Substitutions in an antibody Fv against a PhoU domain-containing protein

The starting design is an antibody Fv whose loops sit against a largely helical surface of a bacterial PhoU domain-containing protein.

Target: MLKVSASQRAAMSIAVDARRARELADAIHPELRAQGPDVMKAYAEDVAHGTILDTITQCYARGIRDKDQILNLCYIRFIINADVFKHESFAYILNNGLMHPYAKARHLILSFFAINAMRAGA

Starting design: VH: EVQLLESGGGLVQPGGSLRLSCAASGITLKSSRGLYWVRQAPGKGLEWIGSIIKFFDYSTYYADSAKGRFTISRDNSKNTLYLQMNSLRAEDTAVYYCARNHRLLTFVFDLWGQGTLVTVSS VL: DIQMTQSPSSLSASVGDRVTITCQASESVNNNFLAWYQQKPGKAPKLLIYRASSLESGVPSRFSGSGSGTDFTLTISSLQPEDFATYYCQQFYVTTSFIWTFGGGTKVEIK

Backbone model:
Amino acid sequence: MLKVSASQRAAMSIAVDARRARELADAIHPELRAQGPDVMKAYAEDVAHGTILDTITQCYARGIRDKDQILNLCYIRFIINADVFKHESFAYILNNGLMHPYAKARHLILSFFAINAMRAGA
Amino acid sequence: EVQLLESGGGLVQPGGSLRLSCAASGITLKSSRGLYWVRQAPGKGLEWIGSIIKFFDYSTYYADSAKGRFTISRDNSKNTLYLQMNSLRAEDTAVYYCARNHRLLTFVFDLWGQGTLVTVSS
Amino acid sequence: DIQMTQSPSSLSASVGDRVTITCQASESVNNNFLAWYQQKPGKAPKLLIYRASSLESGVPSRFSGSGSGTDFTLTISSLQPEDFATYYCQQFYVTTSFIWTFGGGTKVEIK
């Protein structure tokens, strides 16, 4: 009789998420190039793809699963040219364990709309 | 080709109602990031009237001049955006444009229809 | 609400002139949501510049945008006959709701 432990179930979930993240990155990258060419032209294909994959992975770790929210978070990351999950303007929202993941992503994107001046990282 | 085409404009008496249509071709309105109505009174500047925004689950937003009187809706099966105008007044006389946004996180009007004239007169 | 004030309201210029149009916000705004449009008589507006400085596809390189905070500029480096039009800036911003607002326009006329 096969018994799957809690740690084995966690490892299987991580592997599934890793595969899903790679698949989503493949789907999102062309969308970003098509819908945000002015920002994306500054990034080489392999650098942009790695950044997208990392962003998706960090979203999944926080329960953020909505494709359109993830697409917008990726694009914000390229606009600010900095790690969104560590950026002082956004990290406090993304790391709030009490906020529902969908609300978390929505609130972050709203915060980006209200910021008076966003600069590309210098 | 990609096109927006307004129709339904005309002469209407004060207090009357009118429904404008905006038919899309070459694009799918469901996939648009924002859909808009903008008007321009004869000899005057541009005035935003209202929006439908994909990111906010197709929530609608209205200028103060339109709140309570105008309603934006869409029919994805007909690929058509609508503006229902009630309690019309002389100051609503304008060319009405529909517009869409394709660019991520810009909220700009990158495609416009040709406009339809609404005249509110006794 | 934020007011967008364009200057000048009109100007006369000759072909080949450098033309500068300004748009001033009543308070600091997010330059990612600042755009410029061109409108010729009897025609719909056409997007020229988005995110303050990004050129829309198919727009000639003589058009450029700059600025941040409250002050934004549209520049035509060498005015062409087809550039005689009215130009509008536009901003999206957040208050208790979401607002799109246009400047009053700048009419560029042949001298």

All structures and binding effects here are computed rather than measured, and may be mistaken. Numbering is sequential along each chain. Binder residues carry HC (heavy chain) or LC (light chain); unlabelled residues are the target's.

HC Leu104 lies against Leu32, Leu71 and Tyr75, sharing a backbone hydrogen bond with Gln35. HC Leu105 reaches Tyr75, Ile76, Phe112 and Phe113, and both chains surround Phe113 with nonpolar side chains. Salt bridges join HC Arg33 to Asp68 and LC Arg51 to Asp38. Each step modifies the incumbent, the best design so far.

1. Q: What does HC p.Arg33Met/p.Phe56Trp/p.Asp57Trp do? A: It ranks about level, and the incumbent stays. Uncharged HC Met33 gives up the Asp68 salt bridge. In a shifted pose, HC Trp56 trades Leu110 and Phe113 for a patch around Gln69 and Leu73, while HC Trp57 meets Pro101. New packing may offset the losses.

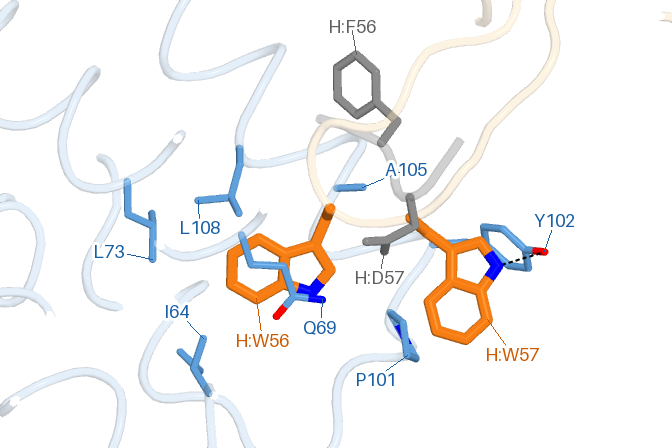
HC p.Phe56Trp/p.Asp57Trp near Gln69, Leu73 and Pro101, with the old binder laid onto the new pose, old side chains gray, new ones orange and target residues blue. Dashes in these pictures mark polar contacts in a single prediction; the text follows the consensus of the predictions, so the two can differ.

2. Q: How does HC p.Phe55Tyr/p.Phe56Asp/p.Leu105Phe fare? A: It ranks worse. The pose moves, HC Tyr55 loses Ile109, and HC Phe105 loses Phe113 while reaching Ile79. HC Asp56 pairs with Arg106, which may not repay the lost packing on Leu110 and Phe113.

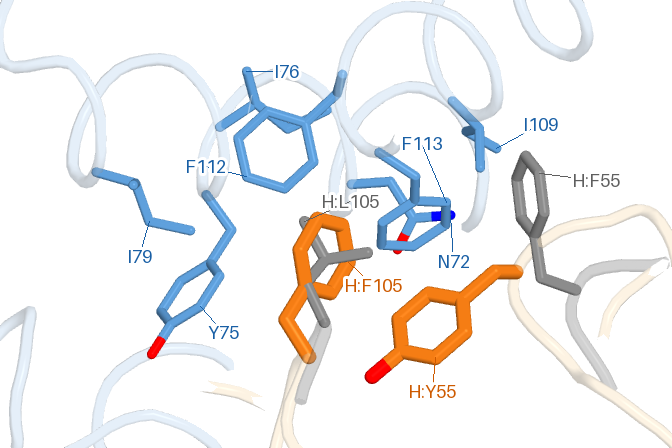
HC p.Phe55Tyr/p.Leu105Phe near Asn72, Ile109 and Phe113.

3. Q: What about HC p.His102Asn/p.Leu104Trp with LC p.Tyr50Gly? A: This is a large predicted loss. The original residues touch Gln35, the Leu71 patch and Asp38, respectively. Tryptophan may be too bulky, but no reliable pose emerges to show it.

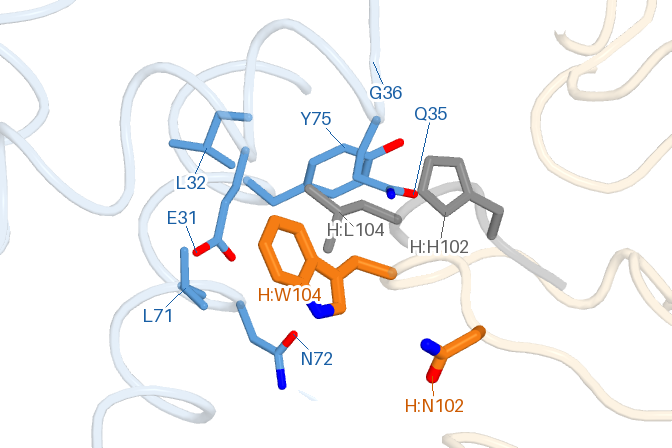
HC p.His102Asn/p.Leu104Trp near Gln35, Leu71 and Tyr75.

4. Q: What follows from HC p.Phe56Gln with LC p.Asn32Val/p.Val94Leu? A: The set is predicted to be harmless, but is not kept. As the pose shifts, HC Gln56 leaves Leu110 and Phe113 to hydrogen-bond with the Tyr102 backbone. LC Leu94 covers both vacated residues and LC Val32 meets Phe113, perhaps compensating.

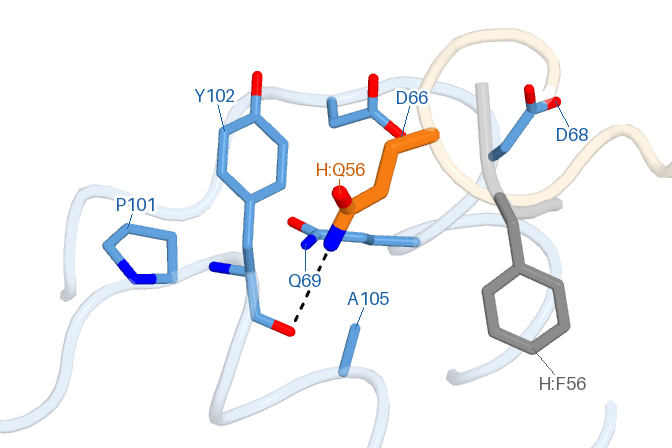
HC p.Phe56Gln near Gln69 and Tyr102, with the old binder laid onto the new pose.

5. Q: Where does HC p.Phe55Leu/p.Asn101Glu rank? A: Far lower. HC Phe55 originally rests on Asn72 and Ile109, whereas HC Asn101, in CDR-H3, has no stable target contact. The added charge might disturb that loop, but the variant's placement is too uncertain for contacts to explain the result.

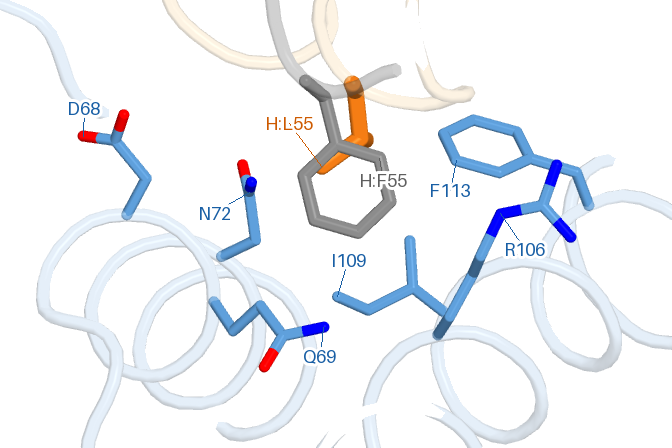
HC p.Phe55Leu near Asn72 and Ile109.

6. Q: How does HC p.Phe55Leu/p.His102Tyr with LC p.Phe92Leu compare? A: It ranks better and becomes the incumbent. HC Leu55 keeps Ile109 and exchanges Asn72 for Phe113, which LC Leu92 releases. HC Tyr102 adds Ala34 to its Gln35 contact. The recurring leucine suggests that glutamate causes the trouble in step 5.

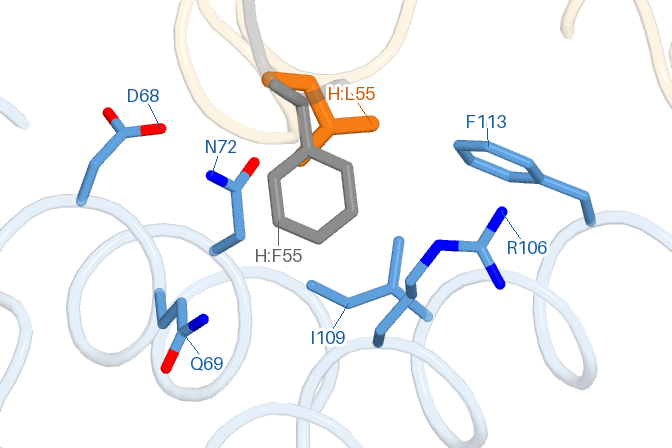
HC p.Phe55Leu near Ile109 and Phe113.

7. Q: What comes of HC p.Lys30Ser with LC p.Asn30Ser/p.Val94Ile? A: A predicted gain, carried forward. LC Ser30 hydrogen-bonds to Asn116 in place of the Phe113 backbone, LC Ile94 stays on Phe113, and HC position 30 remains without steady contact. No single substitution can take the credit.

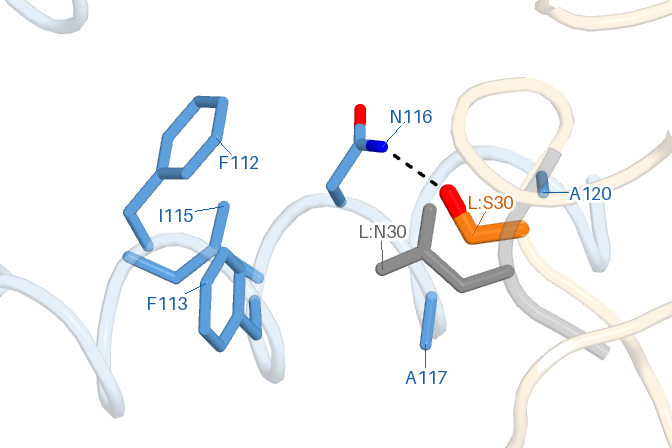
LC p.Asn30Ser near Phe113 and Asn116.

8. Q: What about HC p.Leu55Val/p.Phe56Leu/p.Leu105Asp? A: It ranks far worse. In a shifted pose, HC Val55 loses Phe113, HC Leu56 retains only Leu110, and HC Asp105 loses Ile76, Phe112 and Phe113. A carboxylate probably suits this nonpolar patch poorly.

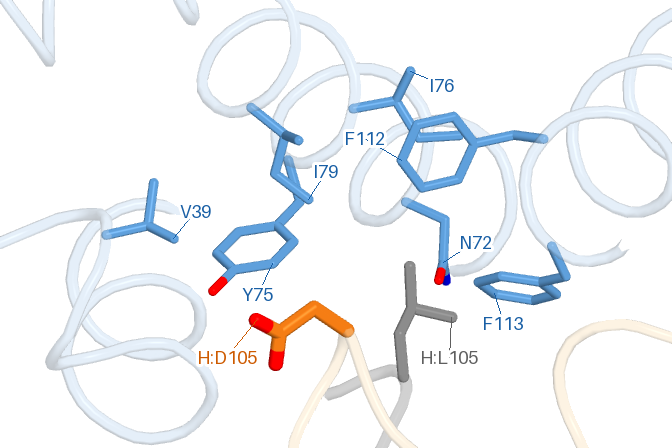
HC p.Leu105Asp near Tyr75, Ile76 and Phe112.

9. Q: How does HC p.Leu105Tyr with LC p.Tyr50Asn fare? A: The pair is predicted to be very harmful. HC Tyr105 exchanges Ile76 for Ile79, and the shorter LC Asn50 only grazes Asp38. Either change could matter.

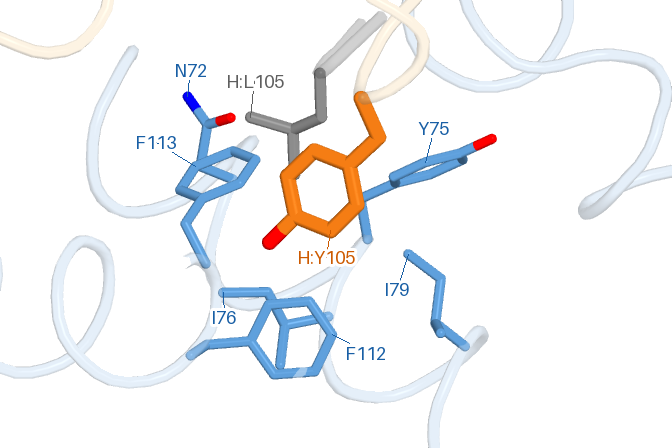
HC p.Leu105Tyr near Ile76 and Ile79.

10. Q: Where does HC p.Phe56Glu/p.Leu104Thr/p.Leu105Tyr rank? A: Far lower, with no trustworthy pose. Hydrophobic side chains serving Leu110, Leu71 and Ile76 all become more polar, plausibly undermining the interface core.

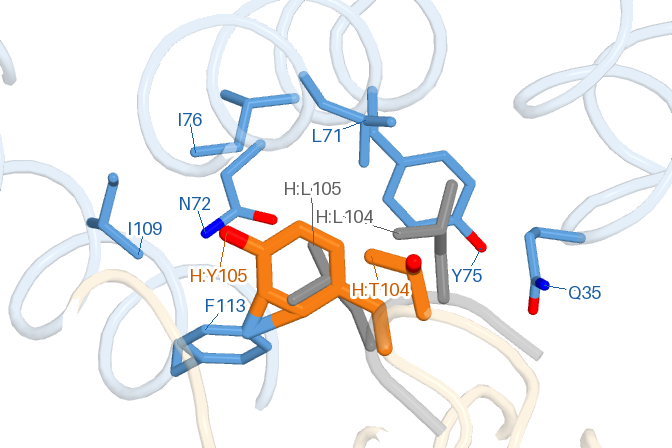
HC p.Leu104Thr/p.Leu105Tyr near Leu71, Tyr75 and Ile76.

11. Q: What does HC p.Phe56Tyr with LC p.Ser30Gly/p.Phe98Leu do? A: The predicted loss is large. HC Tyr56 keeps Leu110 but loses Arg106 and Ile109. LC Gly30 lacks a hydroxyl for bonding to Asn116, and LC Leu98 no longer brushes Phe113. These losses may add up.

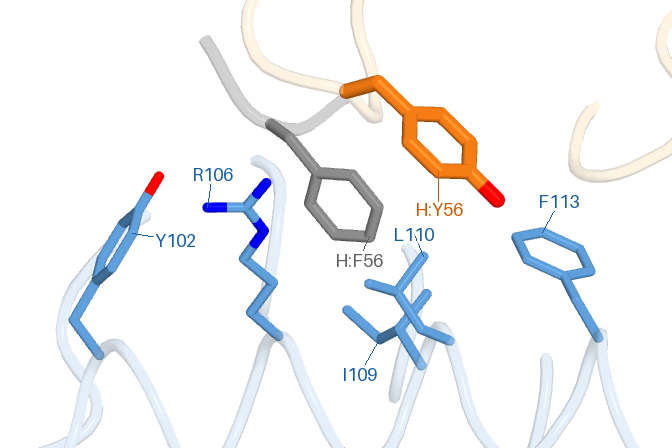
HC p.Phe56Tyr near Arg106, Ile109 and Leu110.

12. Q: And HC p.Phe56Trp/p.Leu104Lys with LC p.Val29Trp? A: It ranks far worse. Lysine puts a charge where leucine meets Leu71 and Tyr75, and both tryptophans add bulk. Without a reliable pose, these explanations remain guesses.

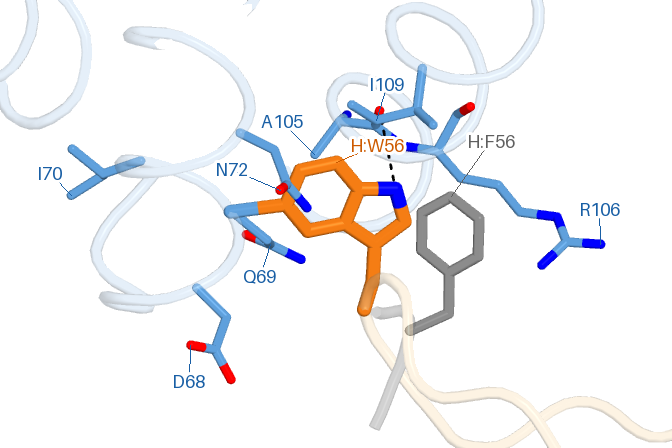
HC p.Phe56Trp near Arg106 and Ile109.

13. Q: How does HC p.Arg33Lys/p.Leu55Tyr/p.Val108Thr compare? A: It ranks much lower. HC Lys33 bonds to Gln35 instead of pairing with Asp68, and HC Tyr55 loses Phe113. HC position 108 has no steady contact either way. Keeping a charge need not preserve its salt bridge.

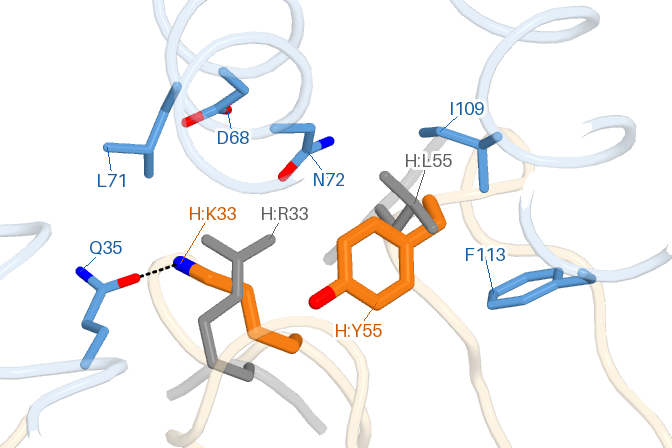
HC p.Arg33Lys/p.Leu55Tyr near Gln35, Asp68 and Phe113.

14. Q: What follows from HC p.Phe56Asp with LC p.Asn32Ile/p.Ile94Val? A: A predicted loss. HC Asp56 again pairs with Arg106 but abandons Ile109 and Leu110, apparently a poor trade. LC Ile32 replaces a hydrogen bond to Asn116 with packing, while LC Val94 keeps Phe113.

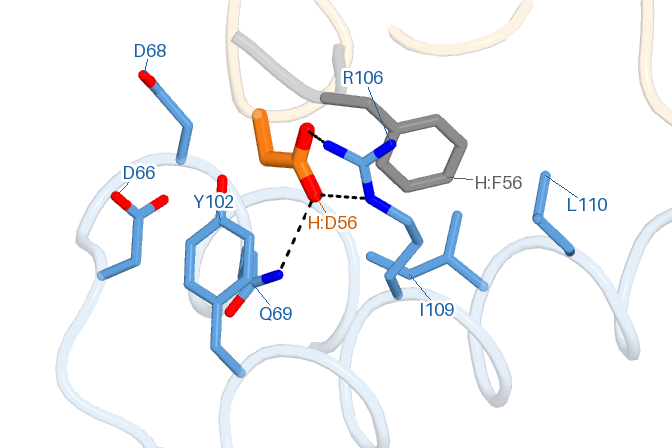
HC p.Phe56Asp near Gln69, Tyr102 and Arg106.

15. Q: What about HC p.Val108Ser with LC p.Arg51Leu? A: The pair is predicted to be helpful and enters the incumbent. LC Leu51 trades the Asp38 salt bridge for nonpolar contact with Met118. HC Ser108, like the valine, makes no steady contact, so any contribution is probably indirect.

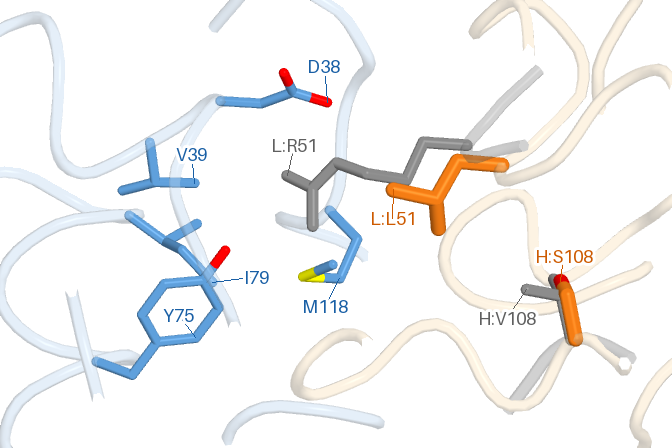
LC p.Arg51Leu and HC p.Val108Ser, with Asp38 and Met118.

16. Q: How does HC p.Ser108Val with LC p.Asn31Asp fare? A: It ranks far lower. LC Asn31 hydrogen-bonds to the backbone of Phe113, Ala117 and Met118, whereas LC Asp31 holds no steady contact. Aspartate's side chain cannot donate hydrogen bonds, a plausible cause, though the reversion may contribute.

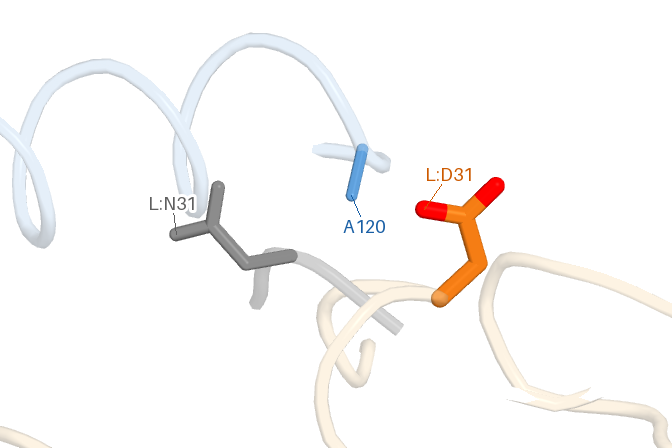
LC p.Asn31Asp near Ala120, with the old binder laid onto the new pose.

17. Q: What does HC p.Leu55Ile/p.Leu104Phe with LC p.Phe98Val do? A: It brings a large predicted loss. HC Phe104 preserves leucine's contacts, but HC Ile55 and LC Val98 both leave Phe113. The pose shifts and HC Arg33 loses Asp68, possibly compounding the damage.

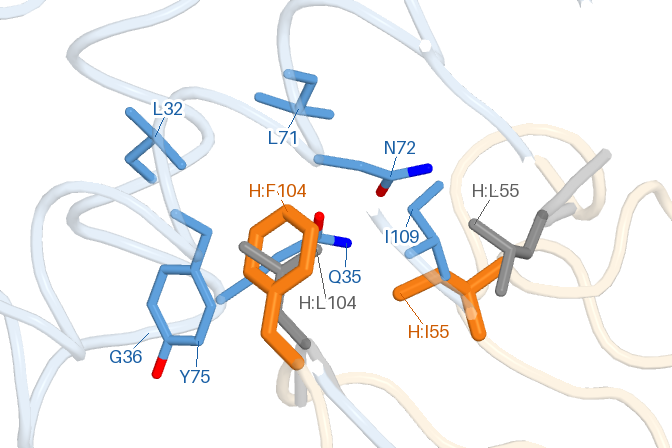
HC p.Leu55Ile/p.Leu104Phe near Leu32, Tyr75 and Ile109.

The best design comes from step 15 and ranks far better than the start. It carries HC p.Lys30Ser/p.Phe55Leu/p.His102Tyr/p.Val108Ser and LC p.Asn30Ser/p.Arg51Leu/p.Phe92Leu/p.Val94Ile, and its interface is confidently modelled.

Final design: VH: EVQLLESGGGLVQPGGSLRLSCAASGITLSSSRGLYWVRQAPGKGLEWIGSIIKLFDYSTYYADSAKGRFTISRDNSKNTLYLQMNSLRAEDTAVYYCARNYRLLTFSFDLWGQGTLVTVSS VL: DIQMTQSPSSLSASVGDRVTITCQASESVSNNFLAWYQQKPGKAPKLLIYLASSLESGVPSRFSGSGSGTDFTLTISSLQPEDFATYYCQQLYITTSFIWTFGGGTKVEIK

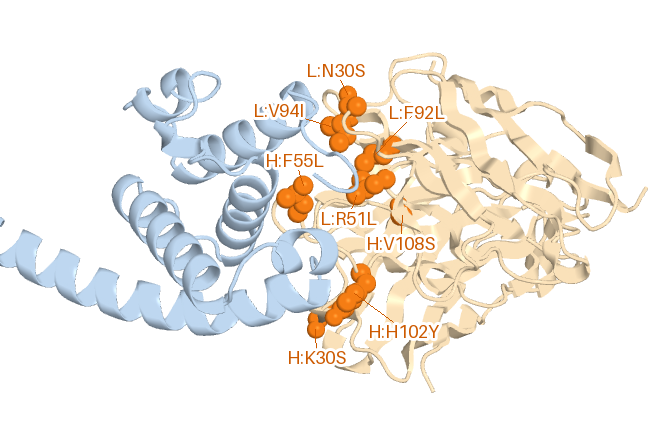
The final complex, with the target pale blue, the binder pale orange and substituted side chains as orange spheres.

Because substitutions come in groups, individual preferences are inferences. The predictions favor a hydrophobic core: HC Leu104 and HC Leu105 around Tyr75, HC Phe56 on Ile109 and Leu110, and LC Leu51 on Met118. They favor enclosing Phe113 with HC Leu55, HC Phe107, LC Phe33, LC Ile94 and LC Phe98. Around this core, they favor HC Arg33 bridging Glu31 and Asp68, HC Tyr102 against Ala34 and Gln35, and a neutral amide at LC Asn31. They disfavor combinations that put charge or aromatic bulk at HC positions 104 and 105, acidify HC position 56 or LC position 31, or strip packing from Phe113 without replacing it.